# Minibinder design against Thermotoga maritima GMP synthase

A strand proline, flanked by a histidine and a run of nonpolar residues, marks this site on the glutamine amidotransferase type-1 domain of Thermotoga maritima GMP synthase (glutamine-hydrolyzing). The binder was a helical, 67-residue miniprotein. All structures and outcomes here were computed, not measured.

Target sequence: MVLVVDYGSQYSRLITRRIRENEVYSEVVFPDDKVDLSKVDAVILSGGPRSVYEEDAPKLPEWFQEYKGPVLAICYGMQLIVKELGGEVRRGRGEYGRTLVELSRDPIFEGIPEKVHVWMSHGDEVVRLPEGFHPIAVSETGVIAAATDGKRFWLLQFHPEVHHTEYGDRMISNFLFNVCKLEKN

Starting binder: QRLITPREALVLAFRLFKKISREDAAAYVQRQQRLAAEFDGGNPEEKREASRKLMALIEETGRKAAQ

In silico complex, binder last:
Amino acid sequence: MVLVVDYGSQYSRLITRRIRENEVYSEVVFPDDKVDLSKVDAVILSGGPRSVYEEDAPKLPEWFQEYKGPVLAICYGMQLIVKELGGEVRRGRGEYGRTLVELSRDPIFEGIPEKVHVWMSHGDEVVRLPEGFHPIAVSETGVIAAATDGKRFWLLQFHPEVHHTEYGDRMISNFLFNVCKLEKN
Amino acid sequence: QRLITPREALVLAFRLFKKISREDAAAYVQRQQRLAAEFDGGNPEEKREASRKLMALIEETGRKAAQ
């Protein structure tokens, strides 16, 4: 199954809906929930309203240390992964709403034009990626909109699950089938 | 004199990442991030030097993209 970890995003239910529209089984959990990893083929970290540096900000699940499969991290989830892997997140000018991004070649962007409009909803931004990561999308103002290590982690600052993101459905299906190599149920 | 900023350098280099390996792109990002820290924390002379090094890194990336 694809496990969605809910960090308080108003869009977390859309994430599971988009996965199920691809005929893939998905469940939602909270960060503190216990999980049977033997059933988990992929993990998606949702967005959320918090800053990763707040005293009591939600952290990665305790079971995440044992999970070795692919991860898609969205908005807050991206920033959490970046912070946990030794990168840096800071308050920026913010990007809110329809934002033009340029995409590079990556399995998650297969069949997608090089420039697309995406839905942004963030005040904090990634200013330093962890070692081994490279950007795969940059907004027109120089904000890292997506990054990957090419192995486990695909990080999106924007929301592929909402209709305002052009080709967001294709990005999700590309993650499921090109990155995770899942099969339809 | 107009200095290239770390953000501007990343945008310019990003278009070359389509033409190099992901390992080379990751290595360039690590080097760019070091120069960004030197730029952000530097006095005016240190910012100028970091900016020159950012431009040199973009040129090096362009040569690798050309194979």

In the starting model, binder Phe14 lay against target residues 102–104 and 135–138, and the binder's second helix ran past target Arg128 and His134.

## 1. Lys18→Ala/Gln33→Val

Carrying Lys18→Ala/Gln33→Val, the binder was predicted to bind worse than the starting design. Lys18 had formed salt bridges with target Glu102 and Glu114, while Gln33 had rested on Arg128 and hydrogen-bonded to the Leu129 backbone. Neither new side chain could make such polar bonds, and no reliable pose emerged. Either replacement could have been responsible.

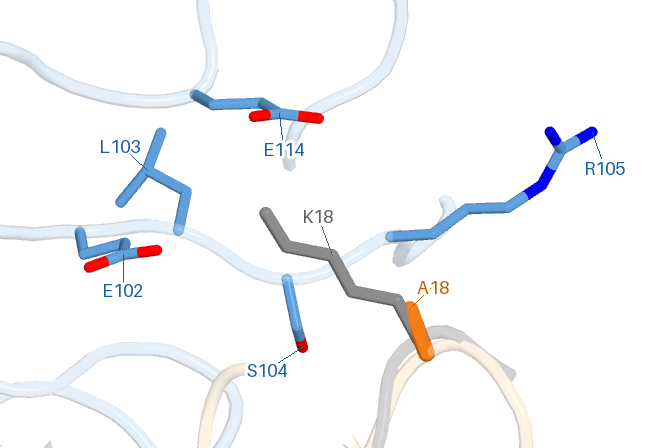
Binder Lys18→Ala near target Glu102, Ser104 and Glu114, with the old side chain gray, the new one orange and target residues blue. Dashes in these pictures mark polar contacts in a single prediction; the text follows the consensus of the predictions, so the two can differ.

## 2. Ala36→Phe

Ala36→Phe, placed in the starting design, shifted predicted binding very favorably and gave a new lead. Neither residue at this second-helix position touched the target consistently. Elsewhere, binder Gln30 gained a hydrogen bond to the target's Leu129 backbone, while the Arg15–Glu102 and Val29–Pro135 contacts disappeared. The effect may have been indirect, since these changes hardly explain its size.

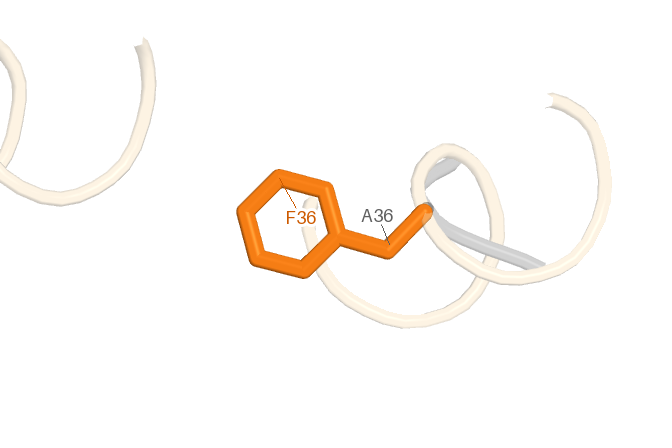
Binder Ala36→Phe, with no target residue near enough to draw.

## 3. Lys18→Tyr

Relative to the current lead, Lys18→Tyr made the predicted interaction much weaker, with no dependable placement on the target. Tyrosine lacks the charge that had paired lysine with target Glu102 and Glu114. Together with variant 1, this suggested that the acidic patch needs a positive partner.

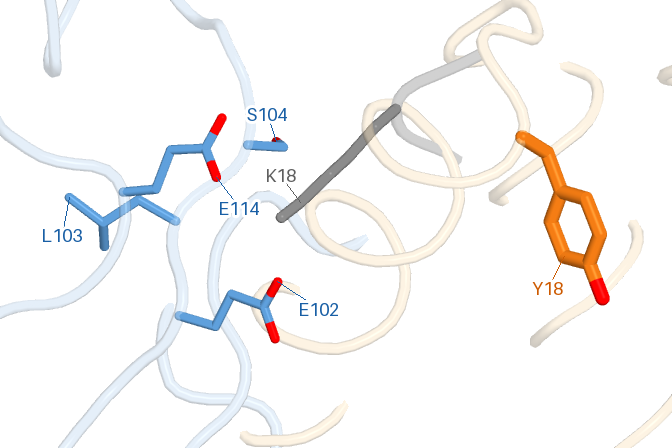
Binder Lys18→Tyr overlaid on the earlier pose, near target Glu102, Ser104 and Glu114.

## 4. Leu10→Met/Arg22→Pro

With Leu10→Met/Arg22→Pro in place, the binder was expected to bind better, and both replacements were carried forward. Leu10 had touched target Val138, whereas the longer, flexible methionine also reached Pro135, Gly142 and Ile144. Pro22 kept arginine's contact with target His134 but not with Gly150. Fuller nonpolar packing is a plausible reason, though neither replacement was tested alone.

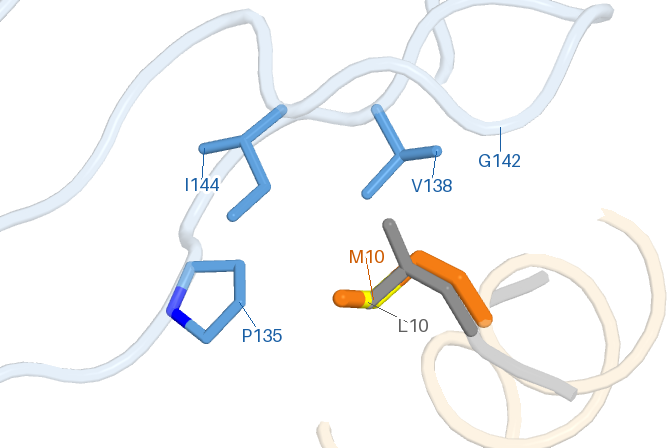
Binder Leu10→Met among target Pro135, Val138, Gly142 and Ile144.

## 5. Ile20→Asp

Against the target, the Ile20→Asp variant was modelled to perform worse than the current lead. This loop position made no stable target contact with either residue. Binder Met10, Phe17 and Val29 lost packing against Gly142, Pro135 and Leu129, respectively, although salt bridges formed elsewhere. A charge here may have disturbed the binder's own packing.

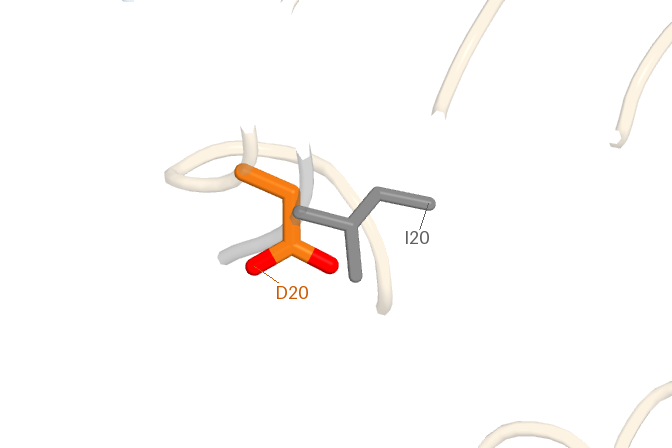
Binder Ile20→Asp, with no target residue within drawing range.

## 6. Gln33→Glu

Predicted binding deteriorated sharply with Gln33→Glu, and the pose became uncertain. Glutamate might seem suited to neighboring target Arg128, but it lacks glutamine's amide hydrogen-bond donor. That group was probably needed for the bond to the Leu129 backbone, which valine in variant 1 could not have supplied either.

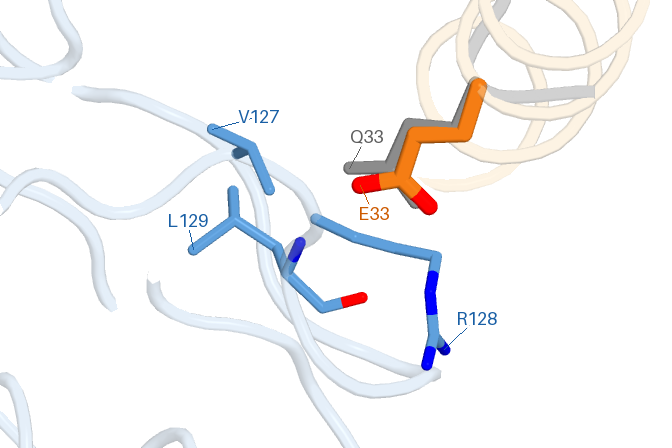
Binder Gln33→Glu overlaid on the earlier pose, beside target Val127, Arg128 and Leu129.

## 7. Ala25→Tyr

Carrying Ala25→Tyr, the binder had weaker predicted binding than the current lead. Alanine had sat against target His134, and tyrosine extended to Pro135 as well. However, binder Phe17 and Val29 both lost Pro135, and Met10 lost Gly142, suggesting that the ring displaced useful packing.

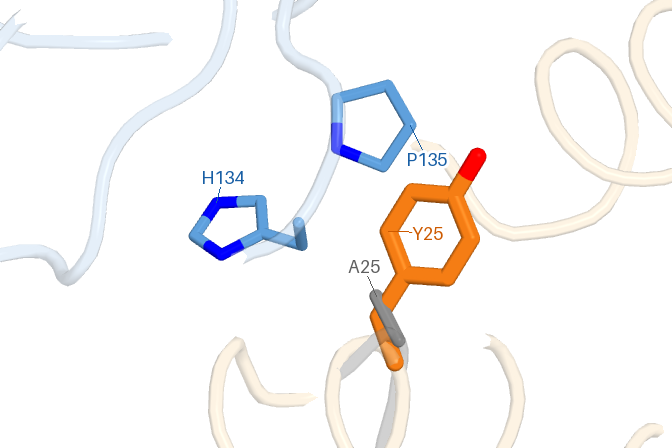
Binder Ala25→Tyr beside target His134 and Pro135.

## 8. Asp40→Lys

Introduced into the current lead, Asp40→Lys shifted computed binding unfavorably. Aspartate had only grazed target Arg90, but lysine put a positive charge near it, making repulsion a likely cause. Binder Arg7 also lost its hydrogen bond to the Thr141 backbone and came close to the like-charged target Arg93.

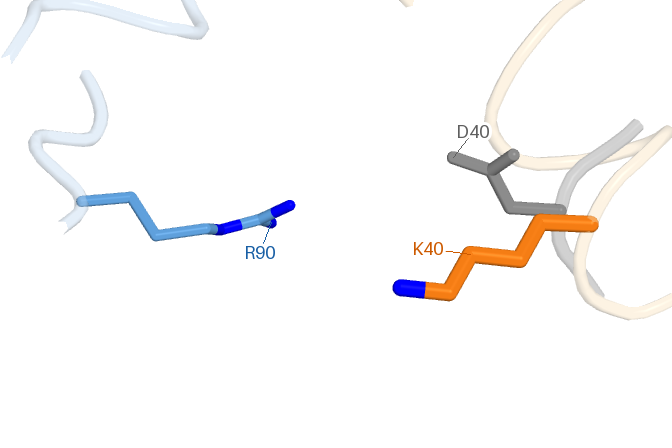
Binder Asp40→Lys near target Arg90, with the old binder overlaid on the new pose.

## 9. Arg7→Met

Compared with the current lead, Arg7→Met weakened the modelled interaction. Arginine had formed a salt bridge with target Glu125 and a hydrogen bond to the Thr141 backbone. Methionine lay against Gly142 and Val143, but that packing apparently could not make up for the lost polar bonds.

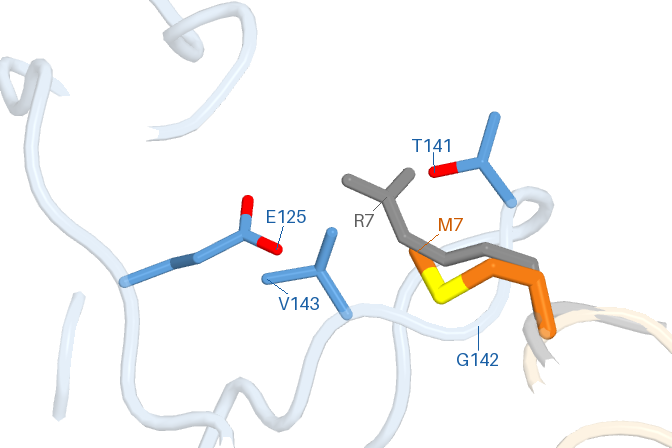
Binder Arg7→Met near target Glu125, Thr141, Gly142 and Val143.

## 10. Val29→Gln

With Val29→Gln, the binder was expected to bind better, and this variant became the current lead. Both side chains touched target Leu129 and Pro135. Elsewhere, binder Arg15 regained its salt bridge with Glu102, while also approaching the positive Lys115. The local contacts did not explain the gain, though glutamine generally suits a helix better than valine does.

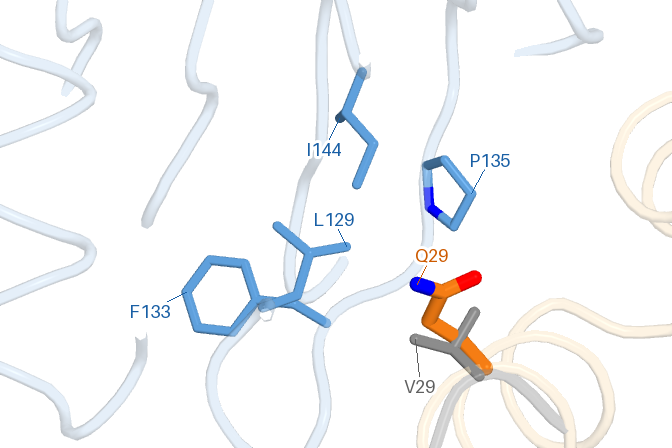
Binder Val29→Gln near target Leu129, Phe133, Pro135 and Ile144.

## 11. Met10→Ala

The Met10→Ala variant performed far worse than the current lead in the prediction and could not be positioned reliably. Methionine had spanned target Pro135, Val138, Gly142 and Ile144. Alanine was probably too short to cover this nonpolar patch, which even the earlier leucine had partly reached.

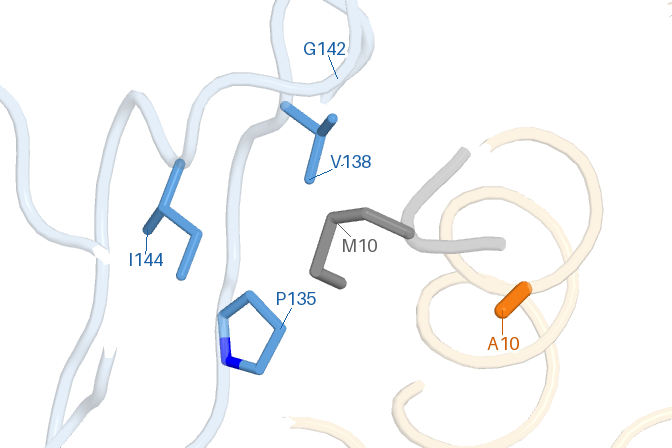
Binder Met10→Ala overlaid on the earlier pose, among target Pro135, Val138, Gly142 and Ile144.

## 12. Arg7→Thr/Gln30→Leu

Computed binding fell steeply with Arg7→Thr/Gln30→Leu, leaving no trustworthy pose. Short, neutral threonine could not reproduce arginine's salt bridge with target Glu125, and leucine replaced a polar side chain that had rested on Glu131. The loss fitted variant 9, but the share due to Leu30 remained unknown.

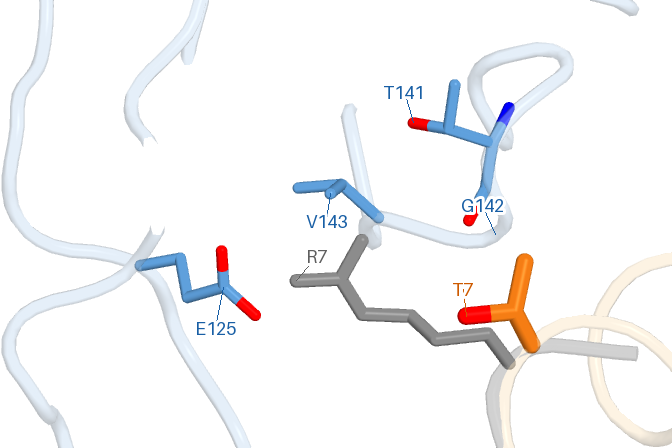
Binder Arg7→Thr overlaid on the earlier pose, near target Glu125, Thr141, Gly142 and Val143.

## 13. Ala25→Val

Carrying Ala25→Val, the binder was predicted to bind far worse than the current lead. Valine only brushed target His134, where alanine had nestled. Binder Ala26 lost Gly132, and Gln29 lost Leu129 and Pro135, despite new contacts along the first helix. Both larger residues tried at position 25 seemed to unsettle neighboring packing, and valine's branching may have been especially awkward in the helix.

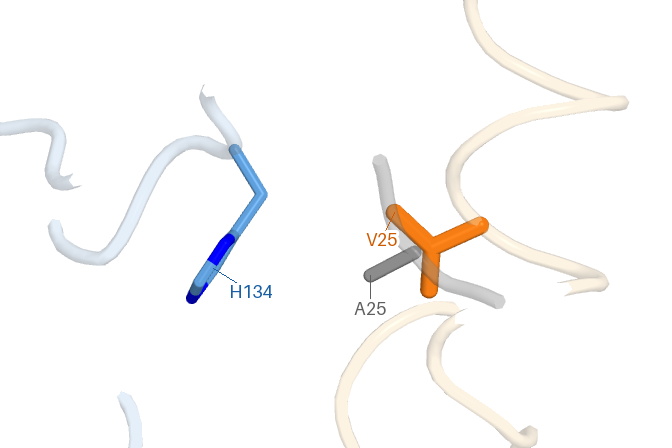
Binder Ala25→Val beside target His134.

## 14. Arg7→His/Phe14→Lys

In the current lead, Arg7→His/Phe14→Lys shifted predicted binding very unfavorably, and no convincing pose remained. Histidine is shorter than arginine and mostly neutral, a poor substitute opposite target Glu125. Lysine put a charge where the Phe14 ring had covered Leu103 and the Pro135–Val138 stretch. Both replacements could have contributed.

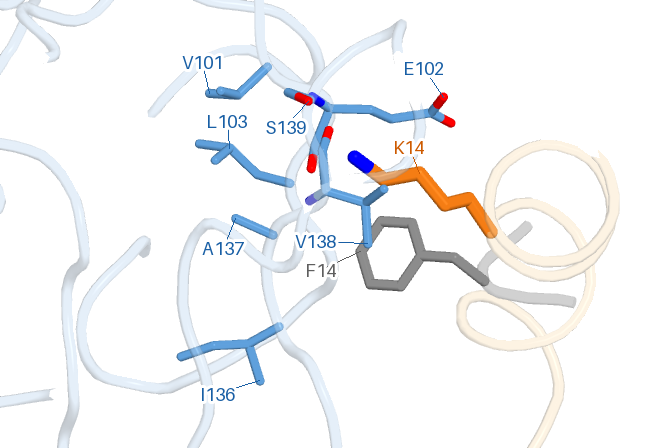
Binder Phe14→Lys overlaid on the earlier pose, near target Glu102, Leu103, Ile136, Ala137 and Val138.

## 15. Arg15→Tyr/Phe17→Leu

Relative to the current lead, Arg15→Tyr/Phe17→Leu made the modelled interaction much weaker, with the binder's placement unresolved. Tyrosine removed the charge paired with target Glu102, and leucine removed the ring against Pro135. Earlier leads had managed without that salt bridge, but the two effects could not be separated.

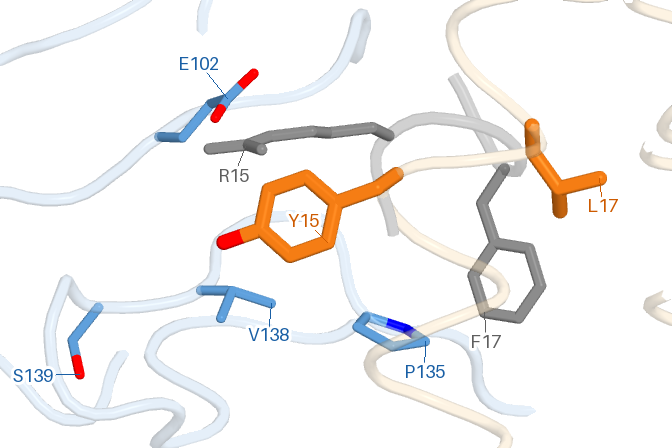
Binder Arg15→Tyr/Phe17→Leu near target Glu102, Pro135, Val138 and Ser139.

## The best design

The best design was variant 10, which combined Leu10→Met/Arg22→Pro/Val29→Gln/Ala36→Phe. It had a confidently modelled interface and was predicted to bind far better than the starting design.

Final binder: QRLITPREAMVLAFRLFKKISPEDAAAYQQRQQRLFAEFDGGNPEEKREASRKLMALIEETGRKAAQ

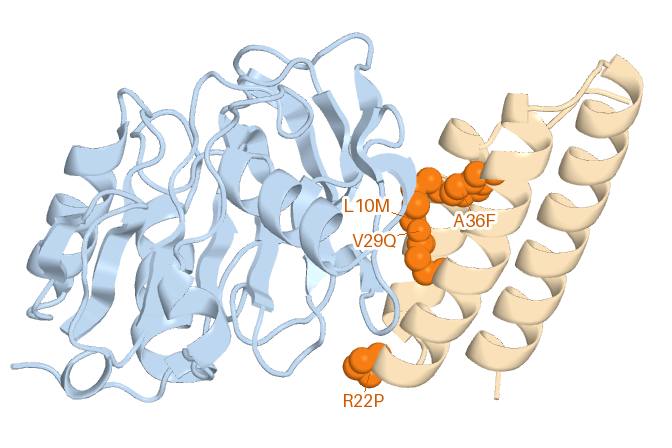
The final complex, with the target pale blue, the binder pale orange and side chains differing from the start as orange spheres.

## What the target wants from a binder

The predictions favored nonpolar coverage around target Pro135 and Val138, with a long side chain such as methionine at binder position 10. Phe14 and Phe17 completed this core, although neither was replaced alone.

Around it, they favored positive charges at binder positions 7 and 18, facing target Glu125 and the Glu102/Glu114 pair. Gln33 suited the target's Leu129 backbone, small Ala25 suited His134, and Asp40 paired with Arg90 in the final model. Phe36 and Gln29 were also favored, for reasons the contacts left unclear.

The predictions argued against shortening Met10, enlarging Ala25, neutralizing Arg7 or Lys18, introducing an acid at binder position 20 or 33, and placing a positive charge near target Arg90.